# Side-chain choices in a minibinder against a CheR-type methyltransferase

A surface that mixes exposed hydrocarbon with basic and hydroxyl-bearing side chains poses a double problem. A binder must cover the nonpolar patches while supplying partners for the polar groups it withdraws from water. The target here, a CheR-type methyltransferase domain-containing protein from Carboxylicivirga, presents such a surface.

Target sequence: MAPCMLKLTLFTINIIKMAVSFNISELRALAQQLSSDLKMPFEYMTHSFFKRRMNLFLDKNGIRKVEQLHQLLQDKNEADEFCRFFSIATTELFRDPSFWRQLRKILNEKYSTSNINIWLPDGASGEELYSLLILLDEIKLLSKVNVWVNHWSSKAIDNLQNGHLQMRKHDVNAYNYKRFEGVKSIDSYFTELENEVHLNTALMHQVHFTQGGVKQKPTVKCDIVILRNSLIYYTKDYHEEVKNEIDKALLPGGYVCFGVKEQLAAPYQNRFEIIDTKEKIYSKFSFLKGE

The starting design is a helical minibinder of 84 residues: GEIERLLLRIARSFERAGLDGEFLVQVVLDIAQHVAEKAPGASDEDFARRFRDKVQDEMFPDEAEVIKDLTVEDIALLRRFVEQ

Predicted starting complex, target first:
Amino acid sequence: MAPCMLKLTLFTINIIKMAVSFNISELRALAQQLSSDLKMPFEYMTHSFFKRRMNLFLDKNGIRKVEQLHQLLQDKNEADEFCRFFSIATTELFRDPSFWRQLRKILNEKYSTSNINIWLPDGASGEELYSLLILLDEIKLLSKVNVWVNHWSSKAIDNLQNGHLQMRKHDVNAYNYKRFEGVKSIDSYFTELENEVHLNTALMHQVHFTQGGVKQKPTVKCDIVILRNSLIYYTKDYHEEVKNEIDKALLPGGYVCFGVKEQLAAPYQNRFEIIDTKEKIYSKFSFLKGE
Amino acid sequence: GEIERLLLRIARSFERAGLDGEFLVQVVLDIAQHVAEKAPGASDEDFARRFRDKVQDEMFPDEAEVIKDLTVEDIALLRRFVEQ
């Protein structure tokens, strides 16, 4: 602890003296301009997230002036990579396994013989999609469910279509799968080649991909929307927008699922009921809309 | 002085929570500066309320939790620092 305290003391001195490359107004104006140019909601990202990701991007690319950034982003491949870089970071297969057990229960109880649509408005790095597909395979619903997935980056969509999974969290994924009470072996769903791990693409025949976010809804109404561990990166104004778009996409009686540190933007009680307060699962009323 | 001790205390609080204190102190100062720009005549009590609201909106929940107990006096000190 003593070396850590000395580092903090020196760091506090440095932060008082350190010149900031952007003032707060410049960074917010940049986020607004990037939102307009790239059609991704940078302007709604929390300050802590946007500043951290921007600082990292500029440093990695040797960019010292905003003009250099705008010049880089004139290239469509670089603009796509920028959007990918600002997309939600990697997570875990079966993150919060009790949620996935509860989702399995809902699917078995309410949808065991139904053809349904499930929407993931944020495909992120794929772990939620792959977990869902594995779950659906294990309960024999894979052929009856269409899964709709959005991502801001076409490169990320390519990775999702190929089932690409980062291997660095293998022990966490195996632990989560066990606690999910999976009925096979987690490894049986993946093929490992050299430095890459890929979900078996046979699981993806009924997965549909769209470039964009919550405003690029599926062409069909959905029975379930899963948007977990995404909203914490955005401000409250975006949470309200997301609620409105999910409401439009979701069938009466359908479910929306958030991460355990998230919640549906209030007020919601005239259109939604919380079904599971621990797992953050809400249901849209079947016939009472309240307004 | 007073501000250095406050910033050190804030940074240490973040580090105890396993968070990046160096970066997050900058975020806290950015928020204080933003509130000062938007409410230049606010009382210390109004400023602190606006500051706390903005923290809740612009930081991750775990980050905001670390600093939720900053006093009106602490926040006023941040205000004076960013207004220099």

Each trial makes one substitution in the reference, the best design so far. All structures and outcomes are computed rather than measured, with each effect inferred by comparing predicted interfaces.

## Trial 1: E63M

Per the model, E63M probably impairs recognition of the target severely. In the reference, E63 on binder helix 4 hydrogen-bonds to target S48, whereas the variant has no reliable bound pose. Methionine has a similar reach, but its sulfur is a poor acceptor, so loss of that bond is a plausible cause.

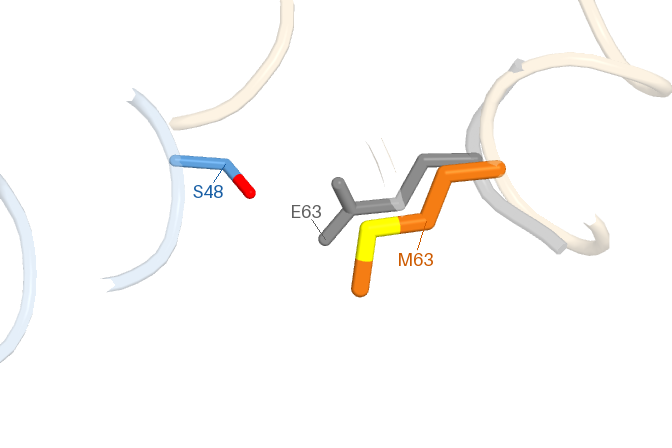
E63M laid onto the reference pose, with the old side chain gray, the new one orange and target S48 blue. Each close-up shows one of several predicted models, with close polar atoms joined by dashes; the discussion ignores those that don't recur across predictions.

## Trial 2: D20V

There is reason to expect that D20V makes binding much weaker. Binder D20 lies in a loop and has no persistent contact with the target, yet the variant cannot be placed with confidence. Contacts do not explain this; perhaps β-branched valine disfavors a turn that aspartate supports.

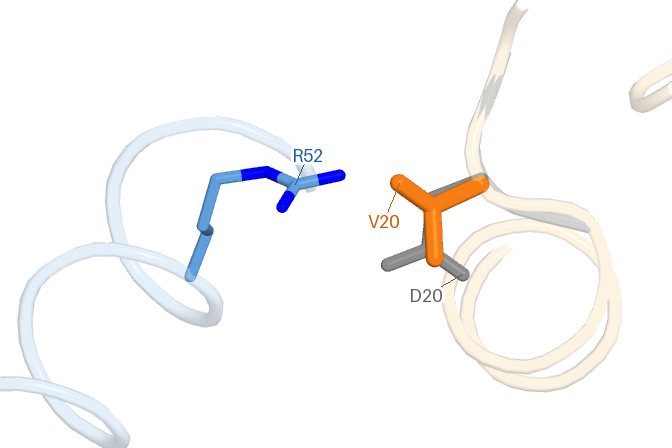
D20V laid onto the reference pose, with target R52.

## Trial 3: D57S

Under D57S, predicted affinity moves sharply downward. D57, on binder helix 3, rests against target T235 and K236 and hydrogen-bonds to the latter's backbone. With serine, no dependable complex emerges. The shorter, neutral side chain may be unable to reach that backbone.

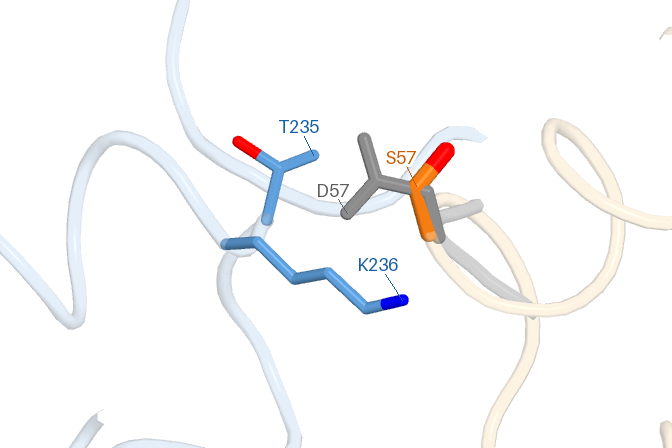
D57S laid onto the reference pose, with target T235 and K236.

## Trial 4: V27H

Under V27H, modeled binding is far worse. V27, on binder helix 2, fits against target H47 and S48, and histidine leaves the binder's placement uncertain. A larger, polar ring probably crowds a space suited to a compact aliphatic group.

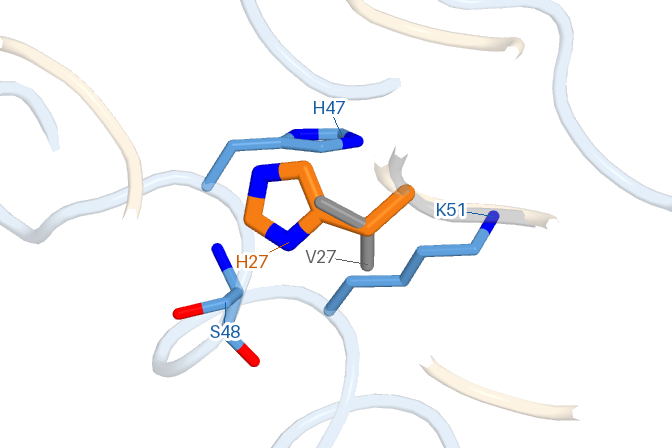
V27H laid onto the reference pose, with target H47, S48 and K51.

## Trial 5: E15I

The substitution modeled here is E15I, and it appears to impair binding greatly. E15, on binder helix 1, has no consistent partner on the target, and the variant yields no trustworthy pose. The contacts offer no explanation, although removing a charge could disturb interactions within the binder.

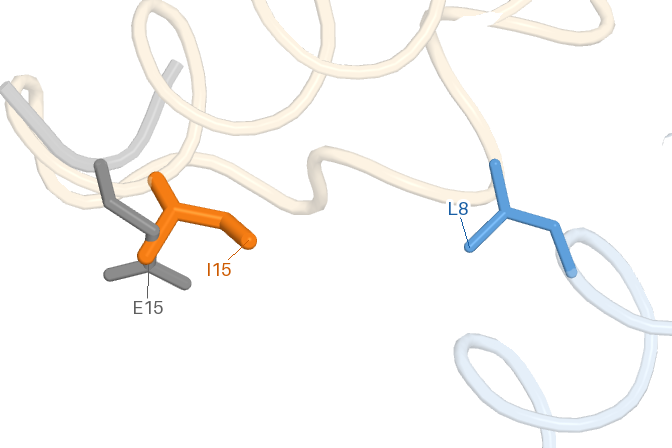
E15I, shown with target L8.

## Trial 6: E63N

Versus the reference, E63N is predicted to bind far worse. Asparagine could in principle replace glutamate's hydrogen bond to target S48, but no well-defined complex results. Since methionine also fares badly, the position seems to need glutamate's charge, or its combination of reach and acceptor strength. The starting design remains the reference.

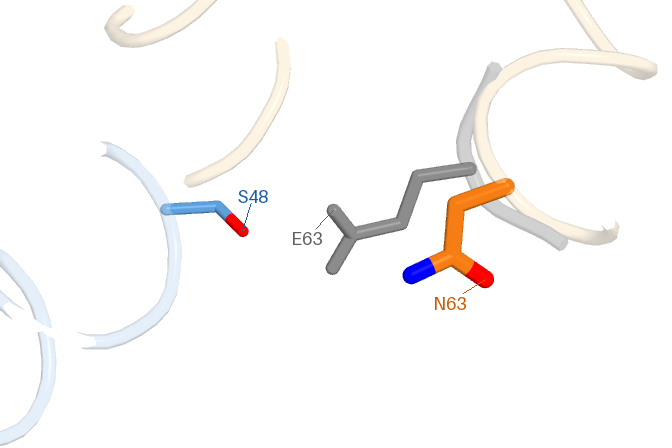
E63N laid onto the reference pose, with target S48.

## Trial 7: Q26S

Per the model, Q26S probably enhances recognition of the target. Q26, on binder helix 2, only grazes target I15, M18 and K51. Serine instead hydrogen-bonds to K51, and neighboring binder V25 gains packing against target F11. A short hydroxyl side chain loses little flexibility on binding and may let the helix settle more snugly. Q26S is carried forward.

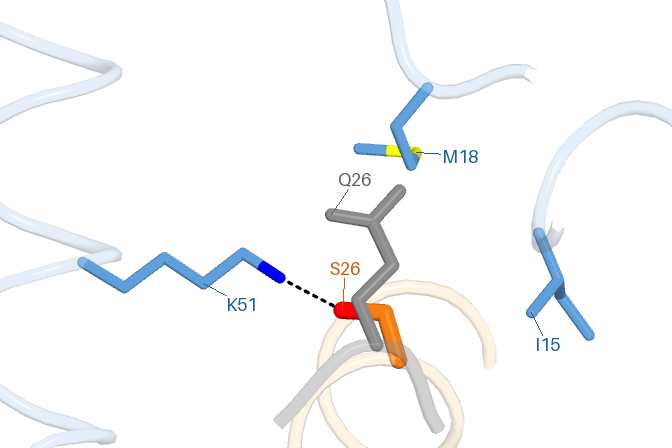
Q26S, shown with target I15, M18 and K51.

## Trial 8: F23I

There is reason to expect that F23I makes binding weaker. At this position on binder helix 2, both residues lie against target K51 and R52. With isoleucine, binder V27 gains contact with target H47, but binder V25 loses target F11. A flat ring may cover the long lysine and arginine side chains better, and it offers cation–π attraction that isoleucine cannot. Phenylalanine stays.

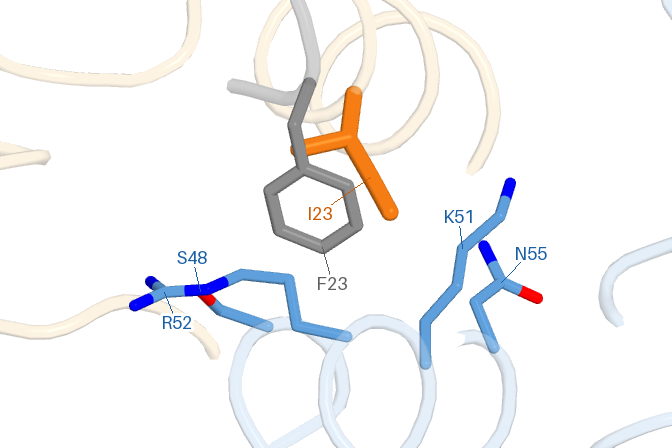
F23I, shown with target S48, K51, R52 and N55.

## Trial 9: E4T

Under E4T, computed affinity is essentially unmoved. Glutamate and threonine alike only brush target T12 from binder helix 1, which suggests that neither contributes much here. The reference keeps E4.

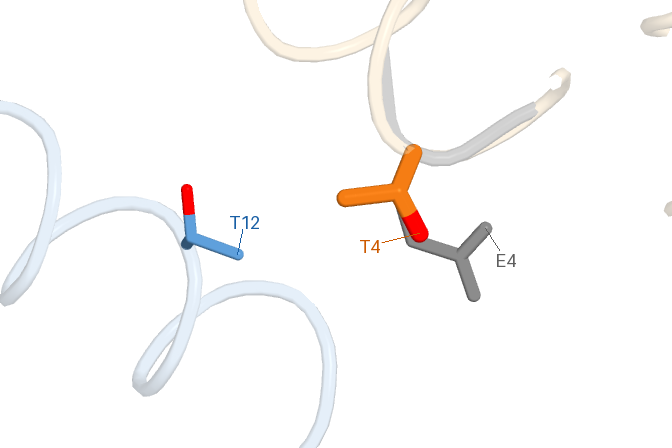
E4T with target T12, the old binder laid onto the new pose.

## Trial 10: E37R

With E37R, binding is expected to be far worse. E37, on binder helix 2, makes only glancing contact with target S25, yet the variant has no convincing pose. So slight a contact cannot account for the result. Charge reversal may be unfavorable beside a site rich in basic residues, or may upset the binder's own charge pairing.

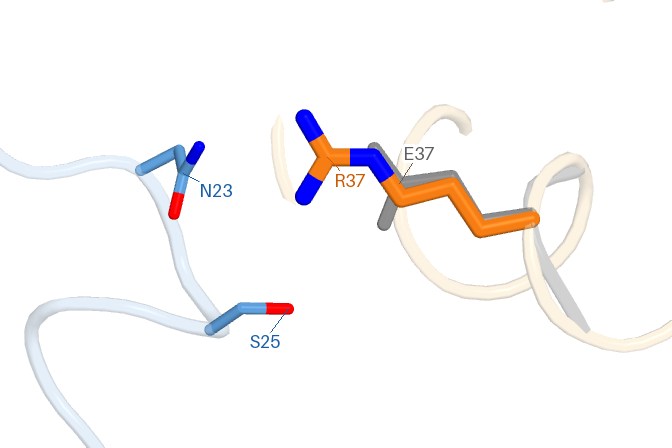
E37R laid onto the reference pose, with target N23 and S25.

## Trial 11: M59W

When M59W is modeled, it appears to impair binding severely. M59 sits in the loop after binder helix 3 and just reaches target S48. With tryptophan, the bound arrangement is unresolved. The rigid indole may distort this loop and displace adjacent binder E58, whose backbone hydrogen-bonds to that of target H47 and S48.

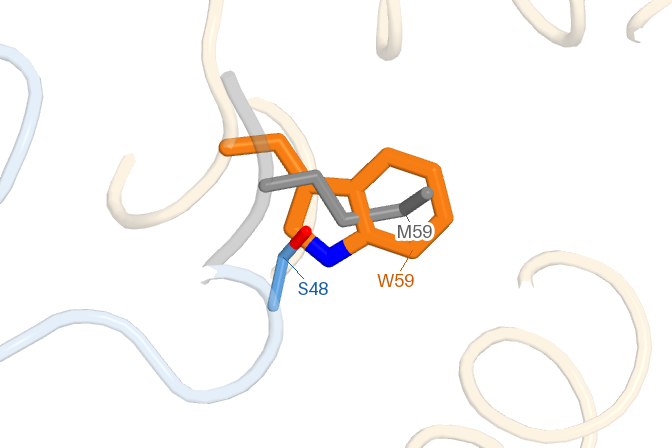
M59W laid onto the reference pose, with target S48.

## Trial 12: D57L

Versus the reference, D57L binds far worse in the prediction. No reliable pose remains, and leucine's side chain cannot reproduce aspartate's hydrogen bond to the backbone of target K236. Small polar serine and larger nonpolar leucine both do poorly, which points to a need for the carboxylate itself. Aspartate is retained.

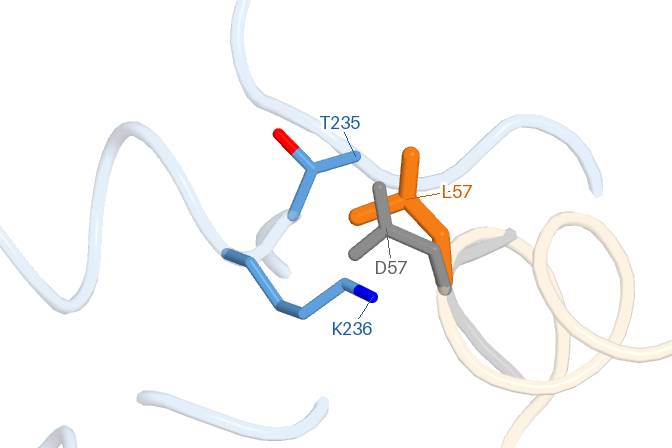
D57L laid onto the reference pose, with target T235 and K236.

## Trial 13: F60L

Per the model, F60L probably improves recognition of the target. In the reference, binder loop residue F60 contacts target F49 and Y233. Leucine keeps Y233 and gives up F49, while binder D62 regains a salt bridge to target K261 seen in the starting design. The smaller hydrophobe may let the loop and adjoining helix seat more favorably. F60L joins Q26S in the reference.

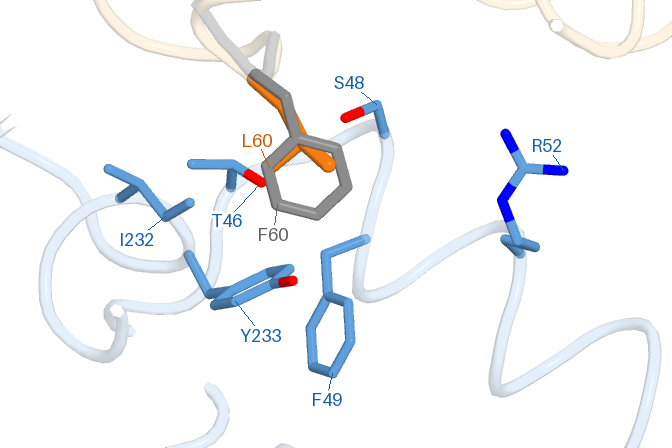
F60L, shown with target T46, S48, F49, R52, I232 and Y233.

## Trial 14: K54L

There is reason to expect that K54L makes binding stronger. K54, on binder helix 3, has no lasting target contact, whereas leucine lightly touches target I24. That touch alone is a thin explanation. Removing a positive charge near a basic surface, or stabilizing the helix, may also contribute. K54L is kept.

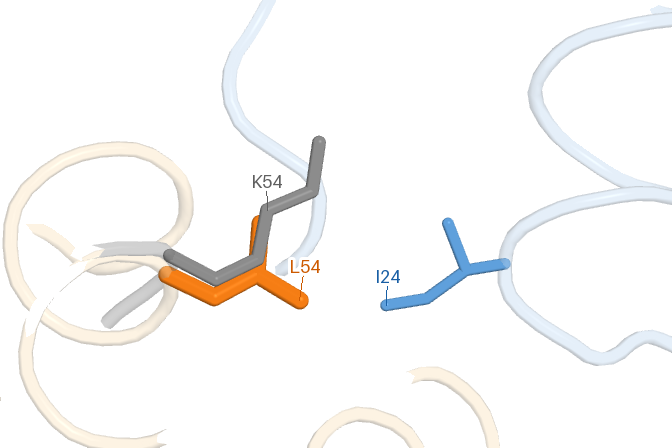
K54L, shown with target I24.

## The resulting design

The best design overall combines Q26S, K54L and F60L. Its interface is modeled with confidence, and it is predicted to bind far better than the start.

Final sequence: GEIERLLLRIARSFERAGLDGEFLVSVVLDIAQHVAEKAPGASDEDFARRFRDLVQDEMLPDEAEVIKDLTVEDIALLRRFVEQ

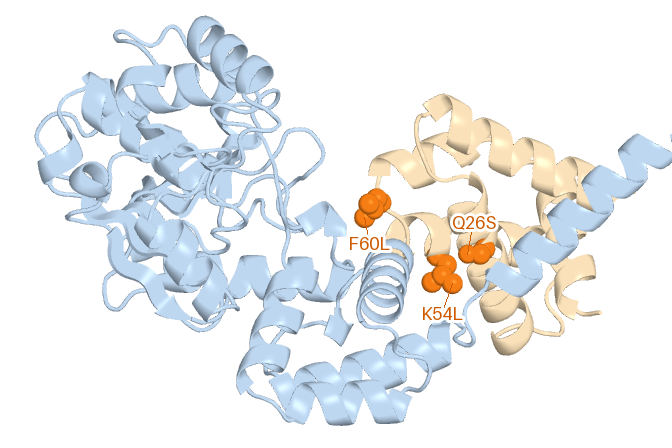
The whole final complex, with the target pale blue, the binder pale orange and the side chains changed by Q26S, K54L and F60L as orange spheres.

## What this target wants from a binder

The predictions favor well-placed acidic side chains: binder D57 at the backbone of target K236, and binder E63 at target S48. In the final model, binder D30 and E58 also form salt bridges with target K51 and R28, respectively, and both hydrogen-bond to target H47, although neither position is varied here.

Along binder helix 2, the favored residues are an aromatic at 23 against target K51 and R52, a small hydroxyl at 26 for target K51, and compact valine at 27 beside target S48. Leucine is preferred to phenylalanine at binder position 60, against target Y233, and to lysine at 54. Binder L8, A11 and V25, also unvaried, cover the nonpolar patch formed by target L8, F11 and I15.

The predictions argue against removing the binder's carboxylates at 57 and 63, placing bulky rings at 27 or 59, and reversing the charge at 37. They also disfavor branched hydrophobes at binder positions 15 and 20, a reminder that a residue can matter without steadily touching the target.